# Antibody variants against a bacterial HPt domain: which side chains suit the site?

The target, an HPt domain-containing protein from Bacteria: MTIVYEIDKELEEIVPAFMNARNKDIELLKNFFAEKNYEEIRSIGHKVKGTAGSYEFMGLSEIGGKMEKAATDHDDASLEKLIVEYEDHVSQIQIKYI

The starting antibody, heavy chain (HC) and light chain (LC): VH: QVQLQESGPGLVKPSETLSLTCTVSGGPLISKFIYLTWIRQSPGKGLEWIGHIDSSGNTYYNPSLKSRLTISIDTSKTQFSLKLSSVTAADTAIYYCVRGTEFFEFDIWGQGTMVTVSS VL: DIQMTQSPSSLSASVGDRVTITCQASQDIGTNLNWYQQKPGKAPKLLIYDRYYLETGVPSRFSGSGSGTDFTFTISSLQPEDIATYFCQHFSTDSSAFGGGTKVEIK

Predicted starting complex, target first:
Amino acid sequence: MTIVYEIDKELEEIVPAFMNARNKDIELLKNFFAEKNYEEIRSIGHKVKGTAGSYEFMGLSEIGGKMEKAATDHDDASLEKLIVEYEDHVSQIQIKYI
Amino acid sequence: QVQLQESGPGLVKPSETLSLTCTVSGGPLISKFIYLTWIRQSPGKGLEWIGHIDSSGNTYYNPSLKSRLTISIDTSKTQFSLKLSSVTAADTAIYYCVRGTEFFEFDIWGQGTMVTVSS
Amino acid sequence: DIQMTQSPSSLSASVGDRVTITCQASQDIGTNLNWYQQKPGKAPKLLIYDRYYLETGVPSRFSGSGSGTDFTFTISSLQPEDIATYFCQHFSTDSSAFGGGTKVEIK
């Protein structure tokens, strides 16, 4: 299954770096969750929420906000589910510049 | 790919205005979440952010330089520029034009141009 | 204004050594910190953005960590081609500041 984002062509210059960071976040989130490093998970969630929102990756922005909240609350059950959801989402993204 | 190239005089007399131009090629000059930036490097101060201009034309200047500084954009020539008035020897440096993204990571740098302030 | 204090100003290490460079911000900057490598006669080159993310083509021996005010840059196994000066950089929408740099040399 793919998740298609239609992204303003003006963003073509910055989206590759954004996507590179989001892909690397998958392993960072898994590792920080295993270590119970909630501050690092919160920080990633916050950045994902803000930057994905600005670039109109709204589904991804929502997952970032939920991870930020769950990390703030030390909610392991939610974090475990959200990190899986994040990985699935990011791995399915296809970008169409408009 | 996008390339930046500084141009301008390498020697400027004290009290005069330093004027540099950066030409952007291989991509658009103005793009959402792209910032066009001037940075300089001197032995005494290392790397120093001078200022930047965003896609809406808003300028943001280093407070230490703000009173002498103008950064502007010329879309018709695909250029942006730096003017620094009333220069002294302390303004002698390599000047870089640089492109940054919303995270202000400076991913594309010009090659730099040496500007010497000397009588 | 945010000041970046980078240390050490220089270091010498042997090939294969682990090298650590630190930056301290004068106030909490969250995660908004980048690392650059500069070789003599060249413009700085972005290595790491947003404290963690390696720029495309940057070797995995380079890494970054930290948040808030304290940030660390590490070369896990120093190579001869890593001789350079390294800079941290804080960023925001209306300002930026660089650390003073760390010159890395081979013994």

Everything here, structures and outcomes alike, is computed; nothing has been measured in a laboratory. Residues are numbered sequentially along each chain.

Where does the antibody sit? It covers a mostly helical surface of the target. The heavy chain faces target Glu10, Leu11, Glu13, Ile14, Thr51, Ser54 and Tyr55. The light chain faces target Ala17, Asn20, Ala21, Lys24, Asp25, Leu28, Phe32, Glu40, Ser43 and Lys47. The surface thus mixes greasy patches with charges of both signs.

## The light-chain tyrosines and the loops around them

What does LC p.Tyr52His do in CDR-L2? Tyr52 packs against target Leu28 and Phe32 and hydrogen-bonds to target Glu40. The variant ranks worse in the predictions, so the starting design remains the current lead. His52 has no reliably modelled placement. Histidine is smaller and more polar than tyrosine, which probably suits the greasy pair less well.

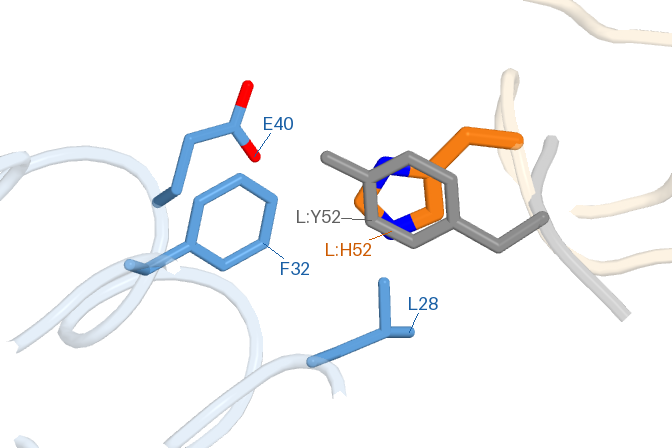
LC p.Tyr52His, with the old side chain in gray, the new one in orange and target Leu28, Phe32 and Glu40 in blue. The close-ups each come from a single predicted structure, whose polar contacts are dashed; only those that persist from model to model count as bonds in the text.

What if four positions change together: HC p.Phe33Pro, HC p.Ile34Lys, LC p.Thr31Ile and LC p.Tyr53Gly? Phe33 packs on target Leu11, Ile14, Ser54 and Tyr55, and Ile34 on Ile14. Thr31 makes only slight contact with target Ser43 and Lys47, while Tyr53 packs on Ala21, Lys24 and Asp25 and hydrogen-bonds to Asp25. The combination is predicted to be strongly damaging, and the current lead stays. The model gives no trustworthy position for the new side chains. Lost bulk and a lysine near greasy Ile14 may both contribute, but the blame cannot be divided.

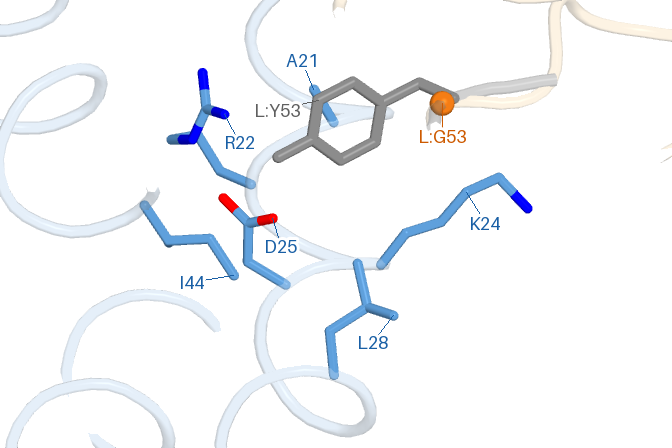
LC p.Tyr53Gly, laid onto the earlier design's pose, near target Ala21, Arg22, Lys24, Asp25, Leu28 and Ile44.

And HC p.Lys32Arg, HC p.Phe103Leu, LC p.Thr31Val and LC p.Tyr53Ser together? Lys32 packs on target Leu11 and Phe103 on Thr51; Thr31 and Tyr53 have the roles just described. This variant is a far poorer predicted binder, and the lead is again unchanged. The new contacts cannot be read with confidence. Two aromatic rings disappear at once, a plausible but unseparated cause.

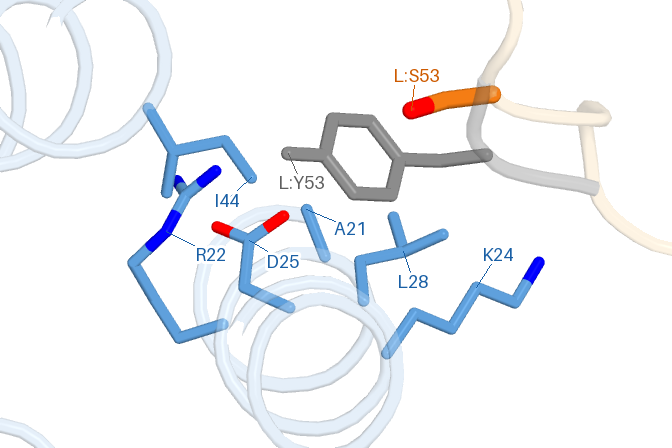
LC p.Tyr53Ser, with target Ala21, Arg22, Lys24, Asp25, Leu28 and Ile44.

## The first heavy-chain loop

How does the design respond to HC p.Pro28Arg, HC p.Lys32Arg, HC p.Phe33Leu and LC p.Ser95Thr? Before the changes, Pro28 and Ser95 have no steady target contact, Lys32 packs on Leu11, and Phe33 covers Leu11, Ile14, Ser54 and Tyr55. The set is predicted to be advantageous and becomes the current lead. Arg28 now packs on target Glu10. Arg32 keeps Leu11, forms a salt bridge with Glu56 and hydrogen-bonds to the backbone of Ser54; its own backbone hydrogen-bonds to Glu10. Leu33 retains all four of Phe33's contacts, and Thr95 gains none. Positive arginines near acidic residues are a likely help, though no single change earns the credit.

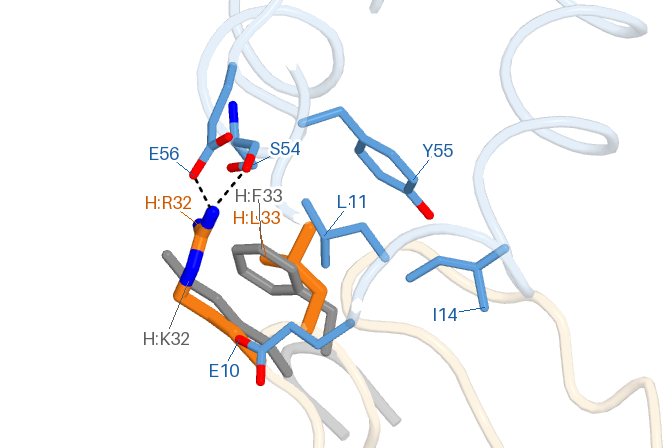
HC p.Phe33Leu and HC p.Lys32Arg beside target Glu10, Leu11, Ile14, Ser54, Tyr55 and Glu56.

## The light-chain edge

Can a small greasy residue replace the tyrosine, as in LC p.Tyr53Val? In the current lead, Tyr53 packs on target Ala21, Lys24 and Asp25 and hydrogen-bonds to Asp25. The change is predicted to be severely damaging and is not kept. Val53 still packs on Ala21 and Lys24, and LC Asp50 gains a salt bridge with target Arg22, but the link to Asp25 is gone. Valine has neither a ring nor a polar group, which probably explains the loss.

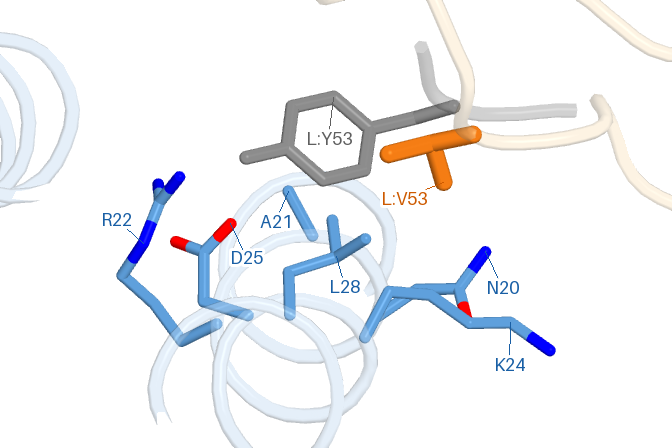
LC p.Tyr53Val, with target Asn20, Ala21, Arg22, Lys24, Asp25 and Leu28.

What about LC p.Thr31Asn in CDR-L1? Thr31 hydrogen-bonds to target Lys47. The variant ranks worse in the predictions, and the lead holds. Asn31 hydrogen-bonds to Ser43 instead, and neighbouring LC Asn32 loses its own bond to Lys47. Weaker polar contact with this lysine is a reasonable suspect.

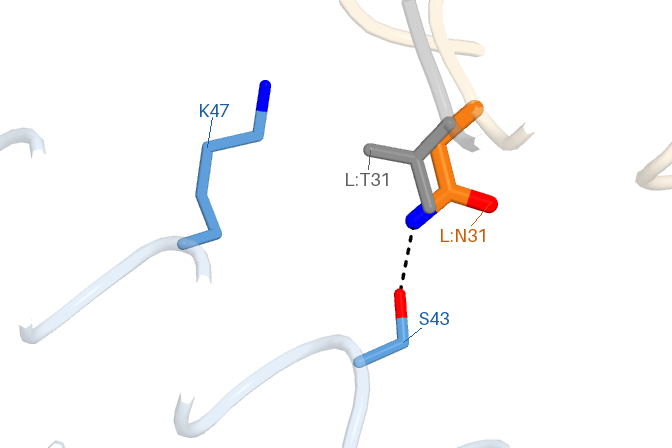
LC p.Thr31Asn, with target Ser43 and Lys47.

Would a long, charged side chain serve in LC p.Tyr53Arg? It replaces the same packing and the same hydrogen bond to Asp25. This is a far poorer predicted binder, so the current lead stands. Arg53 cannot be placed with confidence. Its positive charge may sit poorly near target Lys24, even with Asp25 close by.

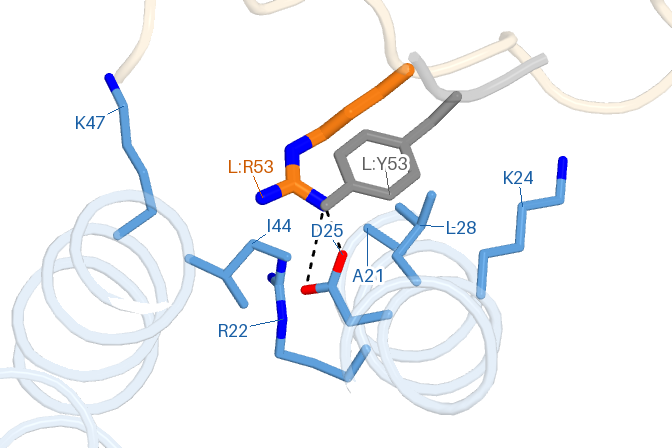
LC p.Tyr53Arg, with target Ala21, Arg22, Lys24, Asp25, Leu28, Ile44 and Lys47.

## The third heavy-chain loop and its neighbour

What follows from HC p.Phe106Ile in CDR-H3? Phe106 has no steady contact with the target. The change is predicted to be advantageous, and it joins the current lead. Ile106 packs on target Glu13 and Ile14, and neighbouring HC Glu105 reaches Ala17 and Phe18. A compact greasy side chain plausibly suits Ile14.

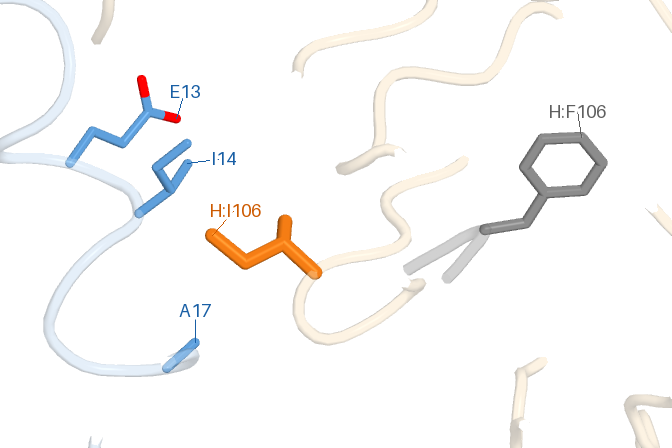
HC p.Phe106Ile, the old binder laid onto the new pose, with target Glu13, Ile14 and Ala17.

Does the loop need its charge, or will HC p.Arg32Ile do? Arg32 packs on target Leu11 and Glu56, forms a salt bridge with Glu56 and hydrogen-bonds to the backbone of Ser54. The variant is predicted to be tolerated, ranking level with the lead, which keeps Arg32. Ile32 packs on Glu10 and Leu11, its backbone hydrogen-bonds to Glu10, and HC Arg28 gains a salt bridge with Glu10. Greasy contact and that new charge pair may offset the lost one.

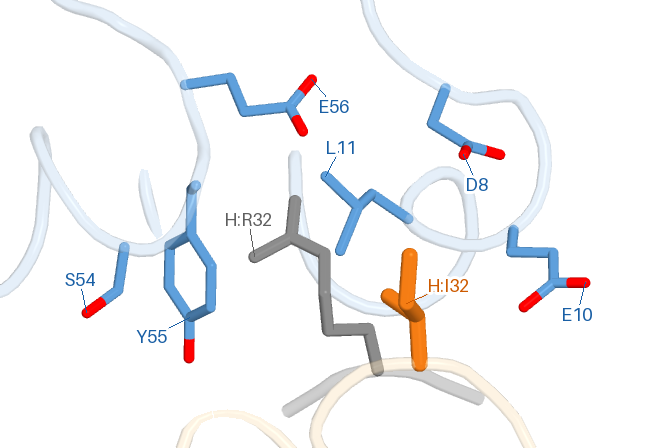
HC p.Arg32Ile, with target Asp8, Glu10, Leu11, Ser54, Tyr55 and Glu56.

## The second light-chain loop

Can bulk stand in for charge in LC p.Asp50Trp? Asp50 packs on target Lys47 and forms a salt bridge with it. The variant ranks worse in the predictions and is set aside. Trp50 still packs on Lys47 but, being uncharged, cannot restore the salt bridge, the likeliest reason for the drop.

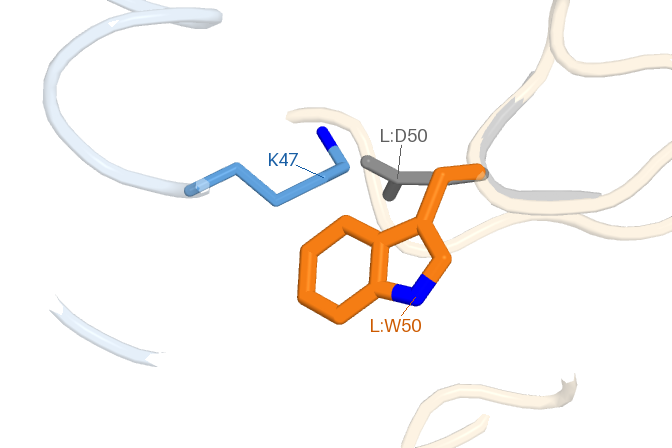
LC p.Asp50Trp, with target Lys47.

Is a larger greasy residue enough in LC p.Tyr53Leu? In this lead, Tyr53 packs on and hydrogen-bonds to target Asp25. The change is predicted to be damaging, and the lead does not move. Leu53 only grazes Ala21 and Asp25. Leucine is greasy but cannot form the side-chain hydrogen bond, consistent with the valine result.

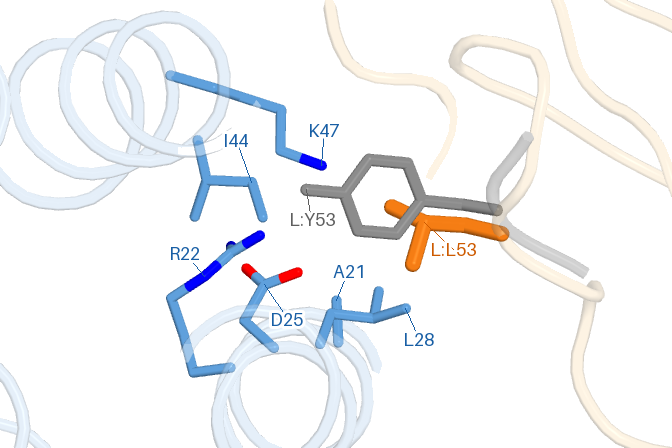
LC p.Tyr53Leu, with target Ala21, Arg22, Asp25, Leu28, Ile44 and Lys47.

Then does a polar residue work, as in LC p.Tyr53Asn? The same packing and hydrogen bond to Asp25 are at stake. It proves a far poorer predicted binder and is dropped. Asn53 packs only on Ala21, while HC Arg32 and HC Phe103 also lose contacts around Ser54 and Tyr55. Polarity without an aromatic ring seems insufficient.

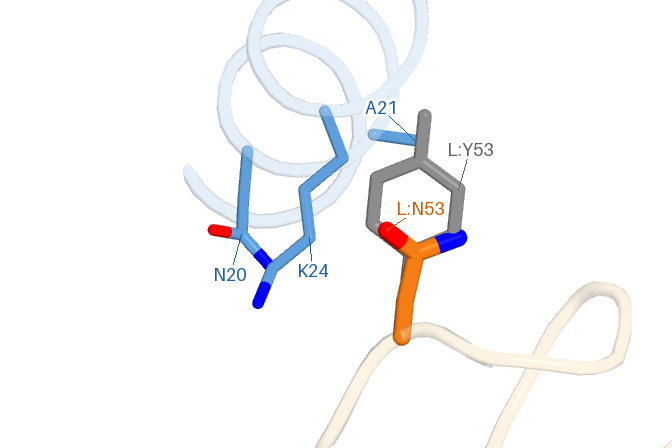
LC p.Tyr53Asn, the old binder laid onto the new pose, with target Asn20, Ala21 and Lys24.

## The heavy-chain centre

What if HC p.Leu33Tyr, HC p.Arg99Lys, HC p.Phe103Tyr and LC p.Tyr52Trp arrive together? Leu33 packs on target Ile14, Ser54 and Tyr55; Arg99 forms a salt bridge with Glu13; Phe103 packs on Thr51, Ser54 and Tyr55; Tyr52 lightly touches Leu28, Phe32 and Glu40. The set is predicted to be tolerated, with no real shift in rank, and the lead is retained. Tyr33 packs on Leu11, Ser54 and Tyr55, Lys99 keeps the salt bridge, Tyr103 holds Thr51 and Tyr55, and Trp52 packs on Phe32, Glu40 and Ile44. The changes largely preserve charge or aromaticity, though opposing effects could also cancel.

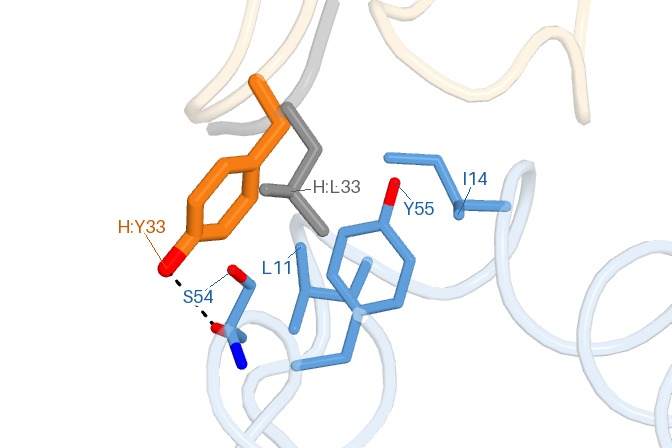
HC p.Leu33Tyr, with target Leu11, Ile14, Ser54 and Tyr55.

How much does one carbon matter in HC p.Ile106Val? Ile106 packs on target Glu13 and Ile14. The variant is predicted to be tolerated, about equal to the lead, which stays as it is. Val106 makes only light contact with Ile14 and Ala17, and HC Glu105 lets go of Ala17 and Phe18. Valine is similarly greasy, which may be enough here.

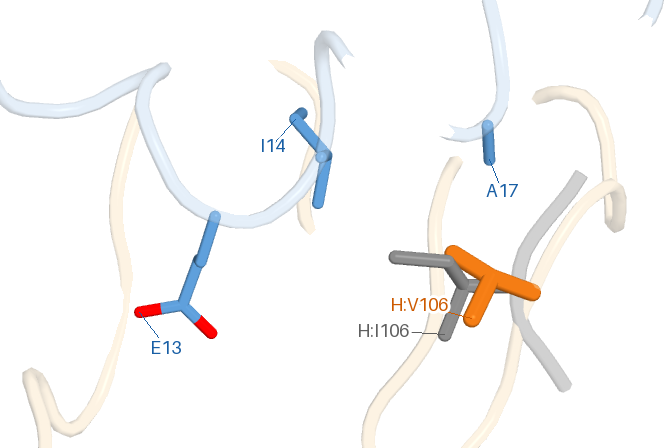
HC p.Ile106Val, with target Glu13, Ile14 and Ala17.

Is the salt bridge to Glu13 needed, or can HC p.Arg99Ser replace it? Arg99 makes that bridge from CDR-H3. The variant ranks better in the predictions and becomes the current lead. Ser99 has no steady target contact; HC Glu105 gains packing on Ile14, while HC Ser31 and HC Leu33 lose some of theirs. The contacts do not explain the gain.

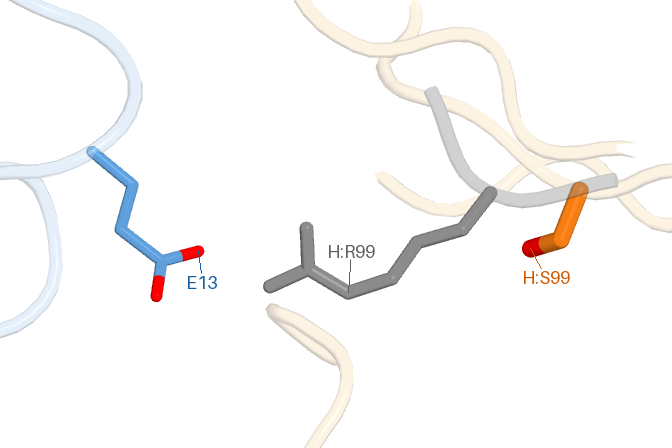
HC p.Arg99Ser, with target Glu13.

## What this target wants from a binder

Which design ends up best overall? It is the one carrying HC p.Arg99Ser on top of the earlier accepted changes, and it ranks far better than the start in the predictions: VH: QVQLQESGPGLVKPSETLSLTCTVSGGRLISRLIYLTWIRQSPGKGLEWIGHIDSSGNTYYNPSLKSRLTISIDTSKTQFSLKLSSVTAADTAIYYCVSGTEFFEIDIWGQGTMVTVSS VL: DIQMTQSPSSLSASVGDRVTITCQASQDIGTNLNWYQQKPGKAPKLLIYDRYYLETGVPSRFSGSGSGTDFTFTISSLQPEDIATYFCQHFSTDTSAFGGGTKVEIK

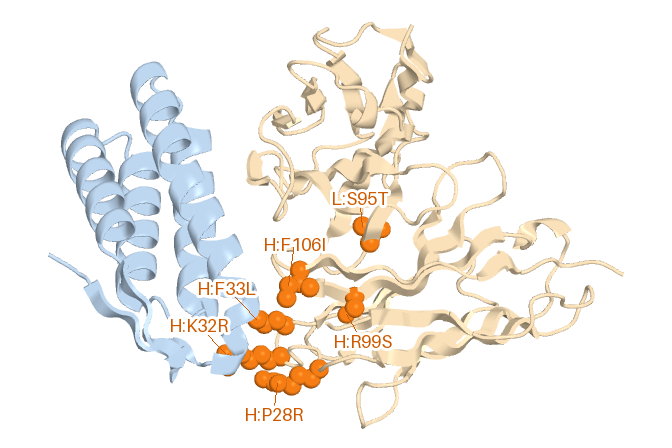
The whole final complex, with the target in pale blue, the binder in pale orange and the side chains that differ from the start as orange spheres.

Which positions carry the interface? The predictions most clearly favor tyrosine at LC 53, beside target Ala21, Lys24 and Asp25: valine, leucine, asparagine and arginine each fail alone, and glycine and serine appear only in failing sets. They also favor a negative charge at LC 50, facing Lys47, and threonine over asparagine at LC 31. At LC 52, near Leu28 and Phe32, tyrosine is preferred to histidine; tryptophan is tolerated within a set.

What does the heavy chain need? Position 106 favors a compact greasy residue, isoleucine or valine, near Ile14. Position 32 accepts arginine or isoleucine, so its salt bridge with Glu56 looks optional. Leucine at 33 and an aromatic at 103 fit the better designs, but neither is tested alone. At 99, serine is favored over arginine, so a salt bridge is not automatically worth keeping.

What should be avoided? Chiefly, trading away Tyr53 or the charge of Asp50 in the light chain.